# A nanobody against acylphosphatase

The starting design is a 121-residue nanobody with no reliably predicted position on its target, an insect (Endopterygota) acylphosphatase. All structures and binding outcomes here come from computation, not laboratory measurement.

Target sequence: MGTEDPNTLSSVEFEVYGQVQGCYFTKYCKELAEQLNIGGWVKNTKKGTIVGKIQGTKVSMDHMVDWLSTTGSPGCKIEKCDLTNWEYLVRPDYRDFSIRF

Starting design: QVQLVETGGGLVQPGGSLRLSCTASGFSISNYNMNWVRQAPGKGLEWLSGILYILGWIYYADSVKGRFTISRDNAKNTLYLQMNSLQPDDTAVYFCARSRGISLGTGYEYWGQGTQVTVSS

Numbering runs sequentially along each chain, without an antibody scheme. Every swap is in the binder, and each variant is built on and compared with the best design so far.

## The CDR2 and CDR3 loops

Q: What binding outcome is expected with glutamine in place of Leu52?

A: Predicted binding is weaker, so the starting design stays. Neither version settles into a clear pose, so contacts cannot explain this CDR2 result.

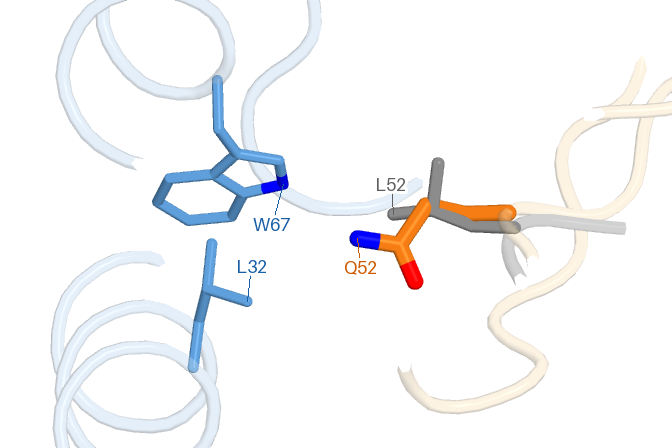
Leu52 (old side chain, gray) and glutamine (new, orange) appear with target Leu32 and Trp67 (blue). Throughout, dashed lines are the polar contacts of just the one model drawn; the text counts only contacts that most of the models share.

Q: Does leucine in place of Ile54 make a weaker or stronger partner?

A: Neither, by prediction, and the swap is dropped. It moves a branch within a hydrophobic CDR2 side chain, and the pose stays uncertain.

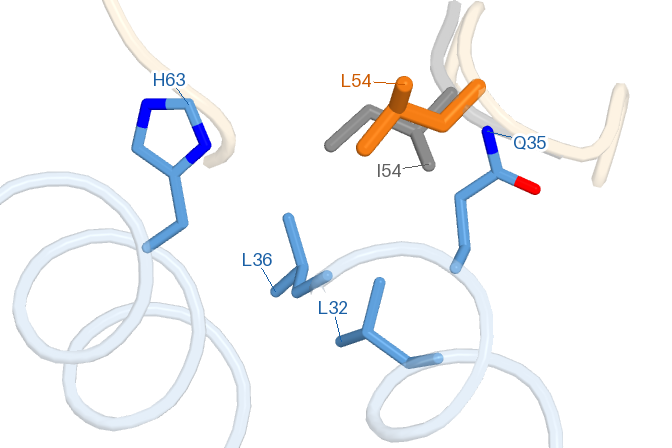
Leucine replaces Ile54, with target Leu32, Gln35, Leu36 and His63.

Q: How does the variant with lysine in place of Ile102 bind?

A: More weakly than the starting design, as modelled. The swap puts a charge at a hydrophobic CDR3 position, but without a dependable pose the cause remains open.

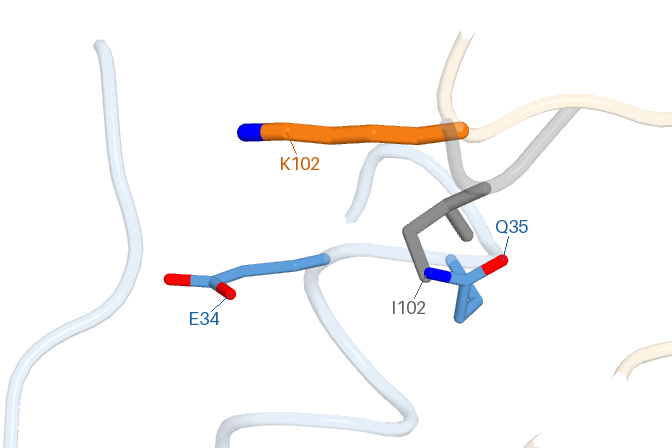
Lysine replaces Ile102, with target Glu34 and Gln35 and the old binder overlaid on the new pose.

Q: What does arginine in place of Ser103 do to binding?

A: It greatly enhances predicted binding and is carried forward. A defined pose emerges, with Arg103 in CDR3 resting against target Asp66 and forming a salt bridge. Its reach and positive charge plausibly supply an anchor that serine cannot.

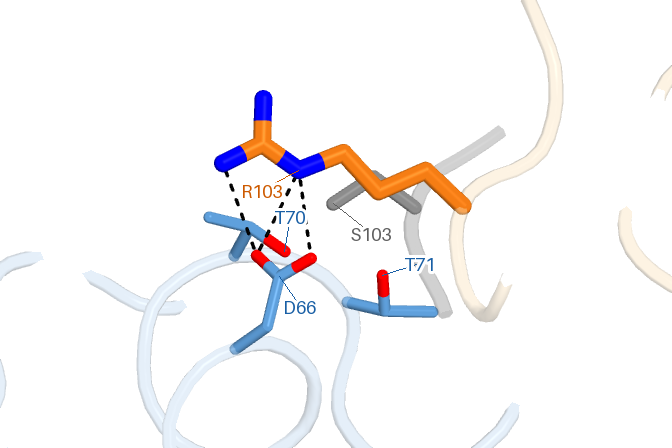
Arginine replaces Ser103, with target Asp66, Thr70 and Thr71.

Q: Is combining glutamine in place of Leu52, leucine in place of Ile54, phenylalanine in place of Ile102 and arginine in place of Gly105 an upgrade or a downgrade?

A: A large predicted upgrade, and all four join Arg103 in the best design so far. Position 54 keeps target Gln35 and trades Leu32 for Leu36 and His63. Position 102 keeps target Asp66 and trades Leu32 and Trp67 for Asp62 and His63. Where their predecessors lack steady contacts, Gln52 grazes target Leu32 and His63, and Arg105 grazes target Thr70.

Elsewhere, binder Tyr53 gains target His63, binder Leu55 gains target Leu32, and Arg103 keeps its salt bridge but loses its packing. The loops may fit the helices better, though no single swap can take the credit.

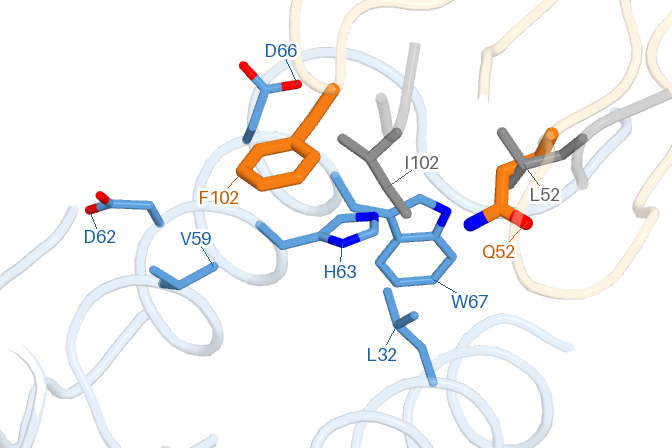
Phenylalanine replaces Ile102 and glutamine replaces Leu52, with target Leu32, Asp62, His63, Asp66 and Trp67.

## Along the target's helices

Q: What outcome is expected with glutamine in place of Arg105?

A: Predicted binding is much weaker, so arginine stays. A light touch on target Thr70 disappears, which hardly explains so large a loss.

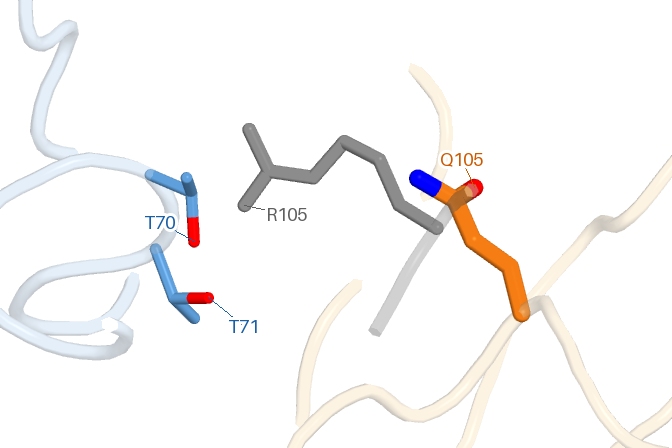
Glutamine replaces Arg105, with target Thr70 and Thr71.

Q: Does isoleucine in place of Leu54 make a weaker or stronger partner?

A: Far weaker, by prediction. Isoleucine keeps target Gln35 and His63 but loses Leu36, and binder Tyr53 loses target His63. Although the two isomers perform alike in the starting design, branching seems to matter once the loop is seated.

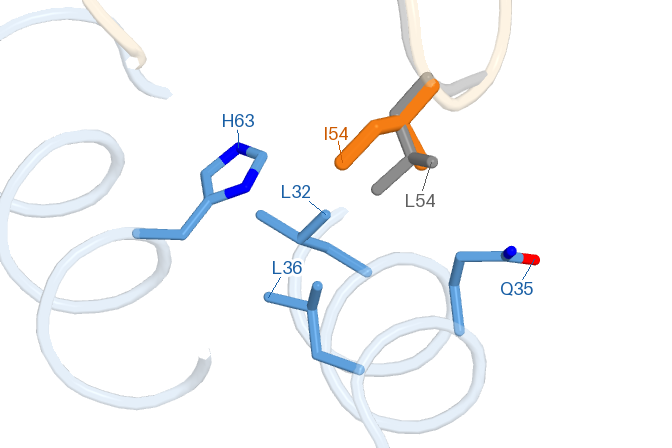
Isoleucine replaces Leu54, with target Leu32, Gln35, Leu36 and His63.

Q: How does the nanobody bind with isoleucine in place of Leu54, phenylalanine in place of Trp57, tyrosine in place of Phe102 and serine in place of Arg103?

A: Much more weakly, as modelled, and without a clear pose. In the best design so far, Trp57 spreads across target Tyr28, Glu31, Leu32 and Trp67. Shrinking that ring or removing Arg103's salt bridge may contribute, but Ile54 is already costly alone.

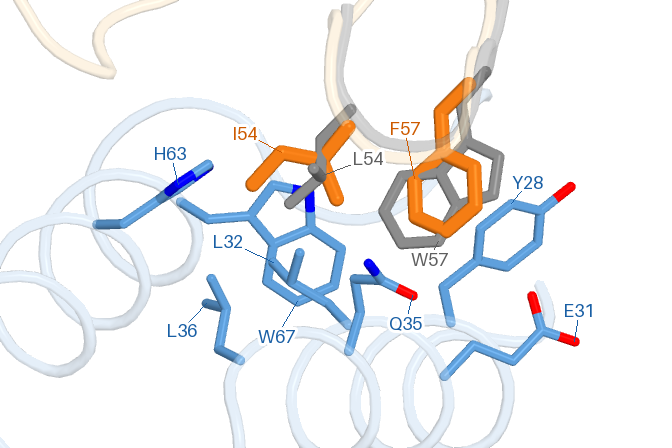
Isoleucine replaces Leu54 and phenylalanine replaces Trp57, with target Tyr28, Leu32, Leu36 and Trp67.

Q: What do isoleucine in place of Leu54, tyrosine in place of Trp57, threonine in place of Ile58 and asparagine in place of Gly107 do together?

A: They severely impair predicted binding and leave the pose unresolved. Beforehand, Ile58 only brushes target Pro74 and Gly107 has no steady partner, so suspicion falls on the more engaged positions 54 and 57.

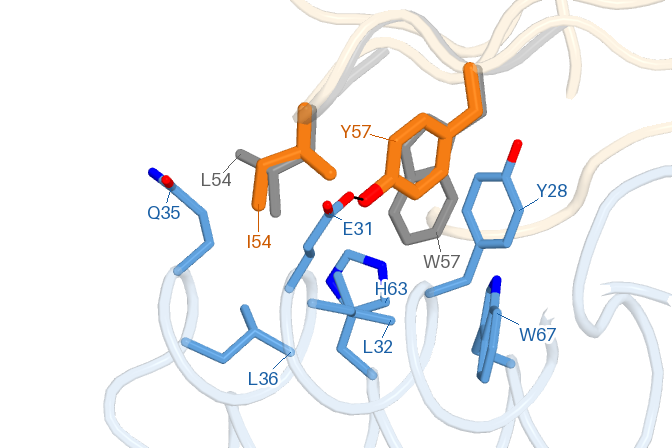
Tyrosine replaces Trp57 and isoleucine replaces Leu54, with target Tyr28, Glu31, Gln35 and His63.

Q: Is leucine in place of Phe102 an upgrade or a downgrade?

A: A steep predicted downgrade. Leucine holds target His63 but loses Asp62 and Asp66, and binder Tyr53 slips off target His63. The broad ring probably covers this helix better.

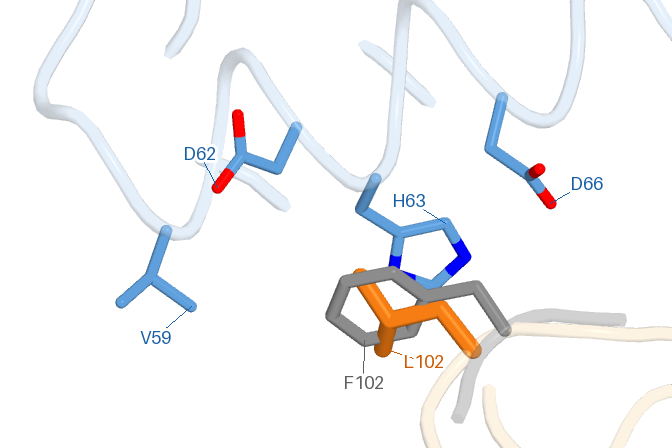
Leucine replaces Phe102, with target Val59, Asp62, His63 and Asp66.

Q: What outcome is expected with lysine in place of Phe102?

A: Computed binding is far weaker. Lysine might seem suited to target Asp62 and Asp66, yet it loses both and keeps only His63. Shape apparently matters more than charge here, and Phe102 stays.

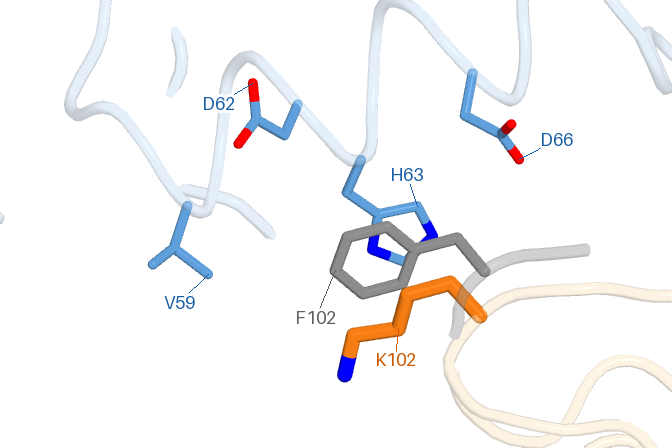
Lysine replaces Phe102, with target Val59, Asp62, His63 and Asp66.

## Around the target's Thr70 to Pro74 stretch

Q: Does isoleucine in place of Tyr59 make a weaker or stronger partner?

A: Much weaker, by prediction, with no settled pose. Tyr59 in CDR2 hydrogen-bonds to target Trp67 and the Gly72 backbone while lying against Thr71, Ser73 and Pro74. Isoleucine offers neither ring nor hydroxyl, which probably explains the loss.

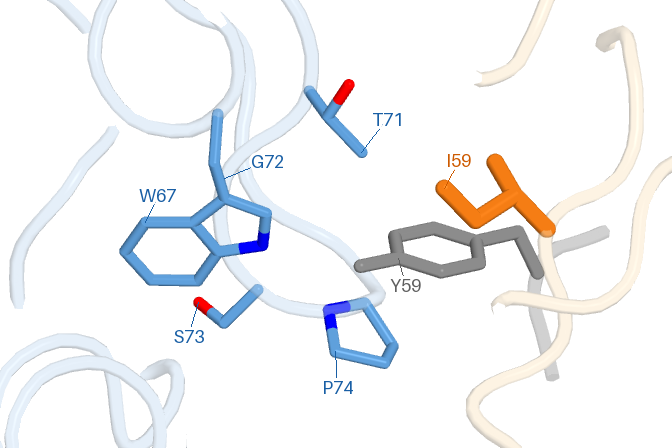
Isoleucine replaces Tyr59, with target Trp67 and Thr71 through Pro74.

Q: How does the nanobody bind with leucine in place of both Tyr59 and Phe102, phenylalanine in place of Arg103 and isoleucine in place of Leu104?

A: Far more weakly, as modelled, and its placement becomes uncertain. Tyr59's hydroxyl, Phe102's ring and Arg103's charge all go, while Leu104 has only a glancing contact with target Thr71 to lose. The effects cannot be separated.

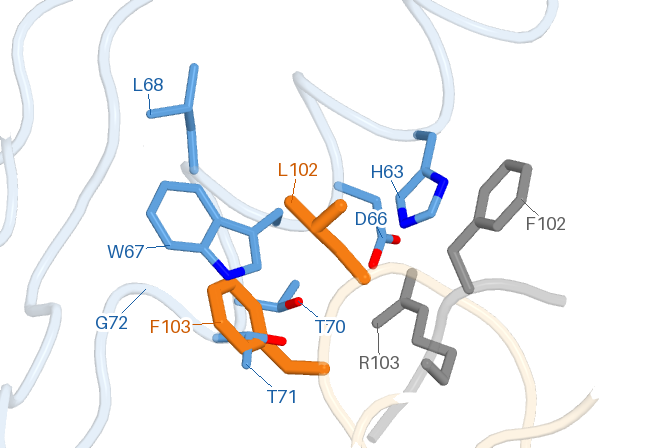
Leucine replaces Phe102 and phenylalanine replaces Arg103, overlaid on the earlier pose with target His63, Asp66, Trp67 and Thr70.

Q: What does histidine in place of Tyr59 do to binding?

A: It sharply impairs predicted binding, leaving no reliable pose. Histidine is aromatic and can hydrogen-bond, but may be too short to reach target Trp67 and Gly72.

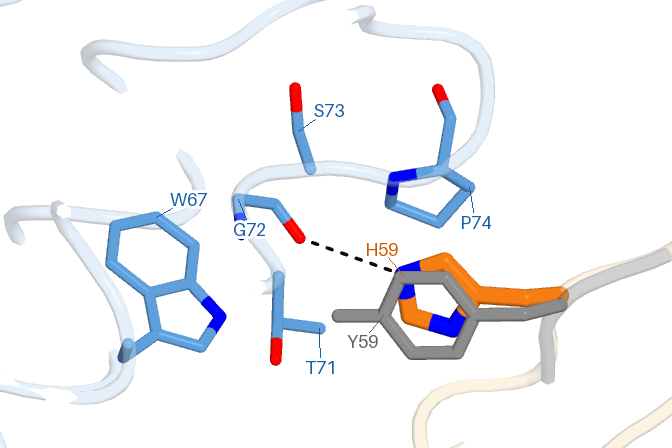
Histidine replaces Tyr59, with target Trp67 and Thr71 through Pro74.

Q: Is serine in place of Arg105 an upgrade or a downgrade?

A: A large predicted downgrade. Like glutamine, serine loses the faint contact with target Thr70. Arginine's charge or influence on the loop may matter, but the contacts do not settle it.

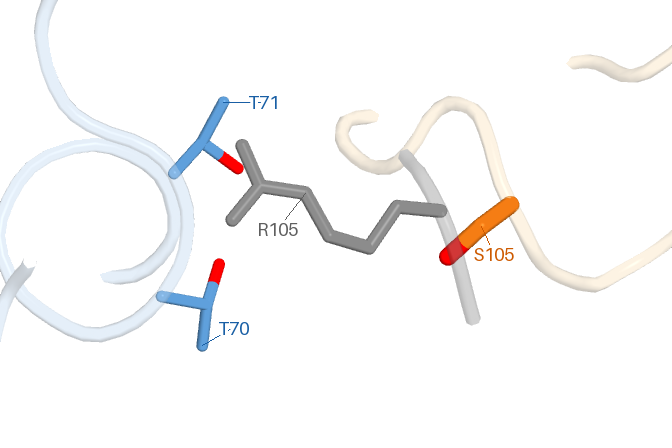
Serine replaces Arg105, with target Thr70 and Thr71.

Q: What outcome is expected with phenylalanine in place of both Tyr53 and Tyr59, serine in place of Phe102 and tyrosine in place of Arg105?

A: Computed binding falls steeply, and no clear pose remains. Phe59 lacks the hydroxyl for bonding to target Trp67 and Gly72, but positions 102 and 105 are also sensitive, so its share is unknown.

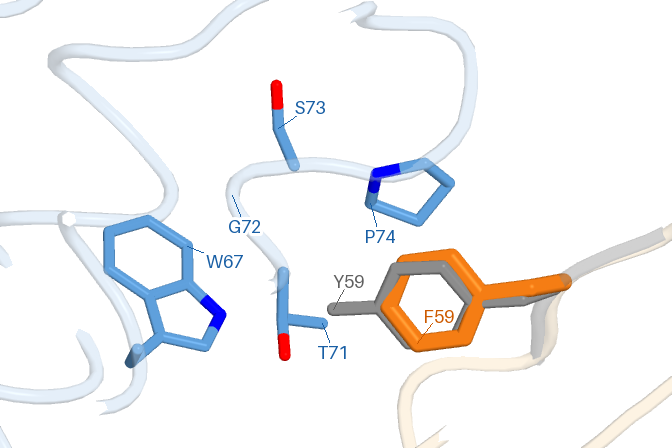
Phenylalanine replaces Tyr59, overlaid on the earlier pose with target Trp67 and Thr71 through Pro74.

## CDR2 beside target Pro74 and His63

Q: Does serine in place of Ile58 make a weaker or stronger partner?

A: Apparently neither: predicted binding is similar, and Ile58 stays. Both residues merely skim target Pro74, suggesting that this side chain contributes little.

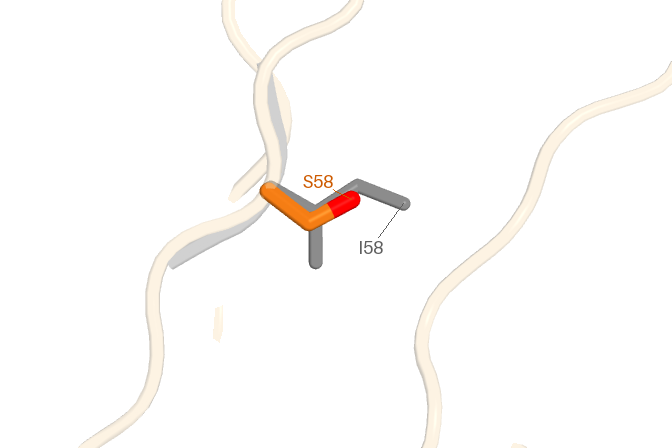
Serine replaces Ile58, with no target residue near enough to draw.

Q: How does the variant with leucine in place of Tyr53 bind?

A: Much more weakly, as modelled. Tyrosine rests against target His63, whereas leucine finds no lasting contact. Ring-to-ring packing may be what is missing.

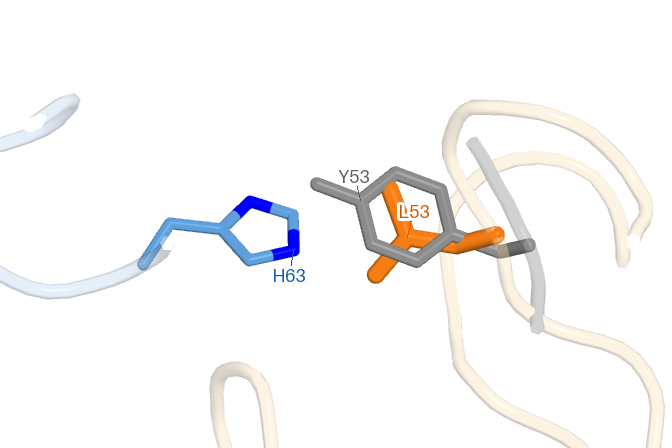
Leucine replaces Tyr53, with target His63.

## The whole interface

The best design overall carries Gln52, Leu54, Phe102, Arg103 and Arg105. It is predicted to bind far better than the start, with moderate confidence in the modelled interface.

Final design: QVQLVETGGGLVQPGGSLRLSCTASGFSISNYNMNWVRQAPGKGLEWLSGIQYLLGWIYYADSVKGRFTISRDNAKNTLYLQMNSLQPDDTAVYFCARSRGFRLRTGYEYWGQGTQVTVSS

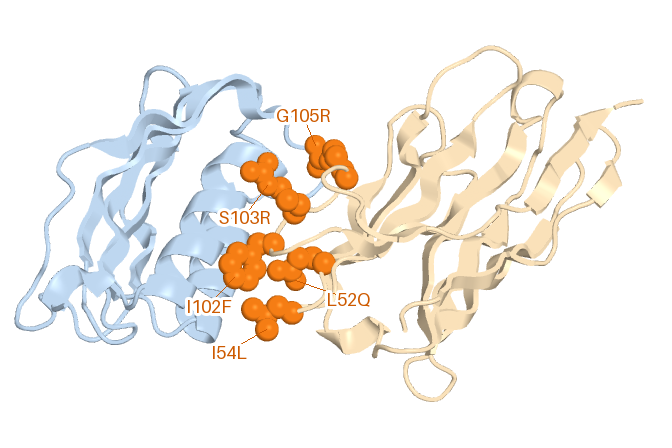
The final complex shows the target in pale blue, the binder in pale orange and side chains changed from the start as orange spheres.

In CDR2, the predictions favor hydrophobic and aromatic side chains against the target's helices: Tyr53 on target His63, Leu54 reaching target Leu36, and Leu55 and Trp57 around target Glu31 and Leu32, though neither of those two is tested alone. They also favor tyrosine at 59, hydrogen-bonding to target Trp67 and Gly72.

In CDR3, they favor phenylalanine at 102 across target Asp62, His63 and Asp66, arginine at 103 paired with target Asp66, and, for unclear reasons, arginine at 105. The binder's own framework Asp62 adds a salt bridge to target Lys77.

Position 58 tolerates serine, but the predictions argue against isoleucine at 54, leucine at 53, leucine or lysine at 102, isoleucine or histidine at 59, and shorter neutral side chains at 105.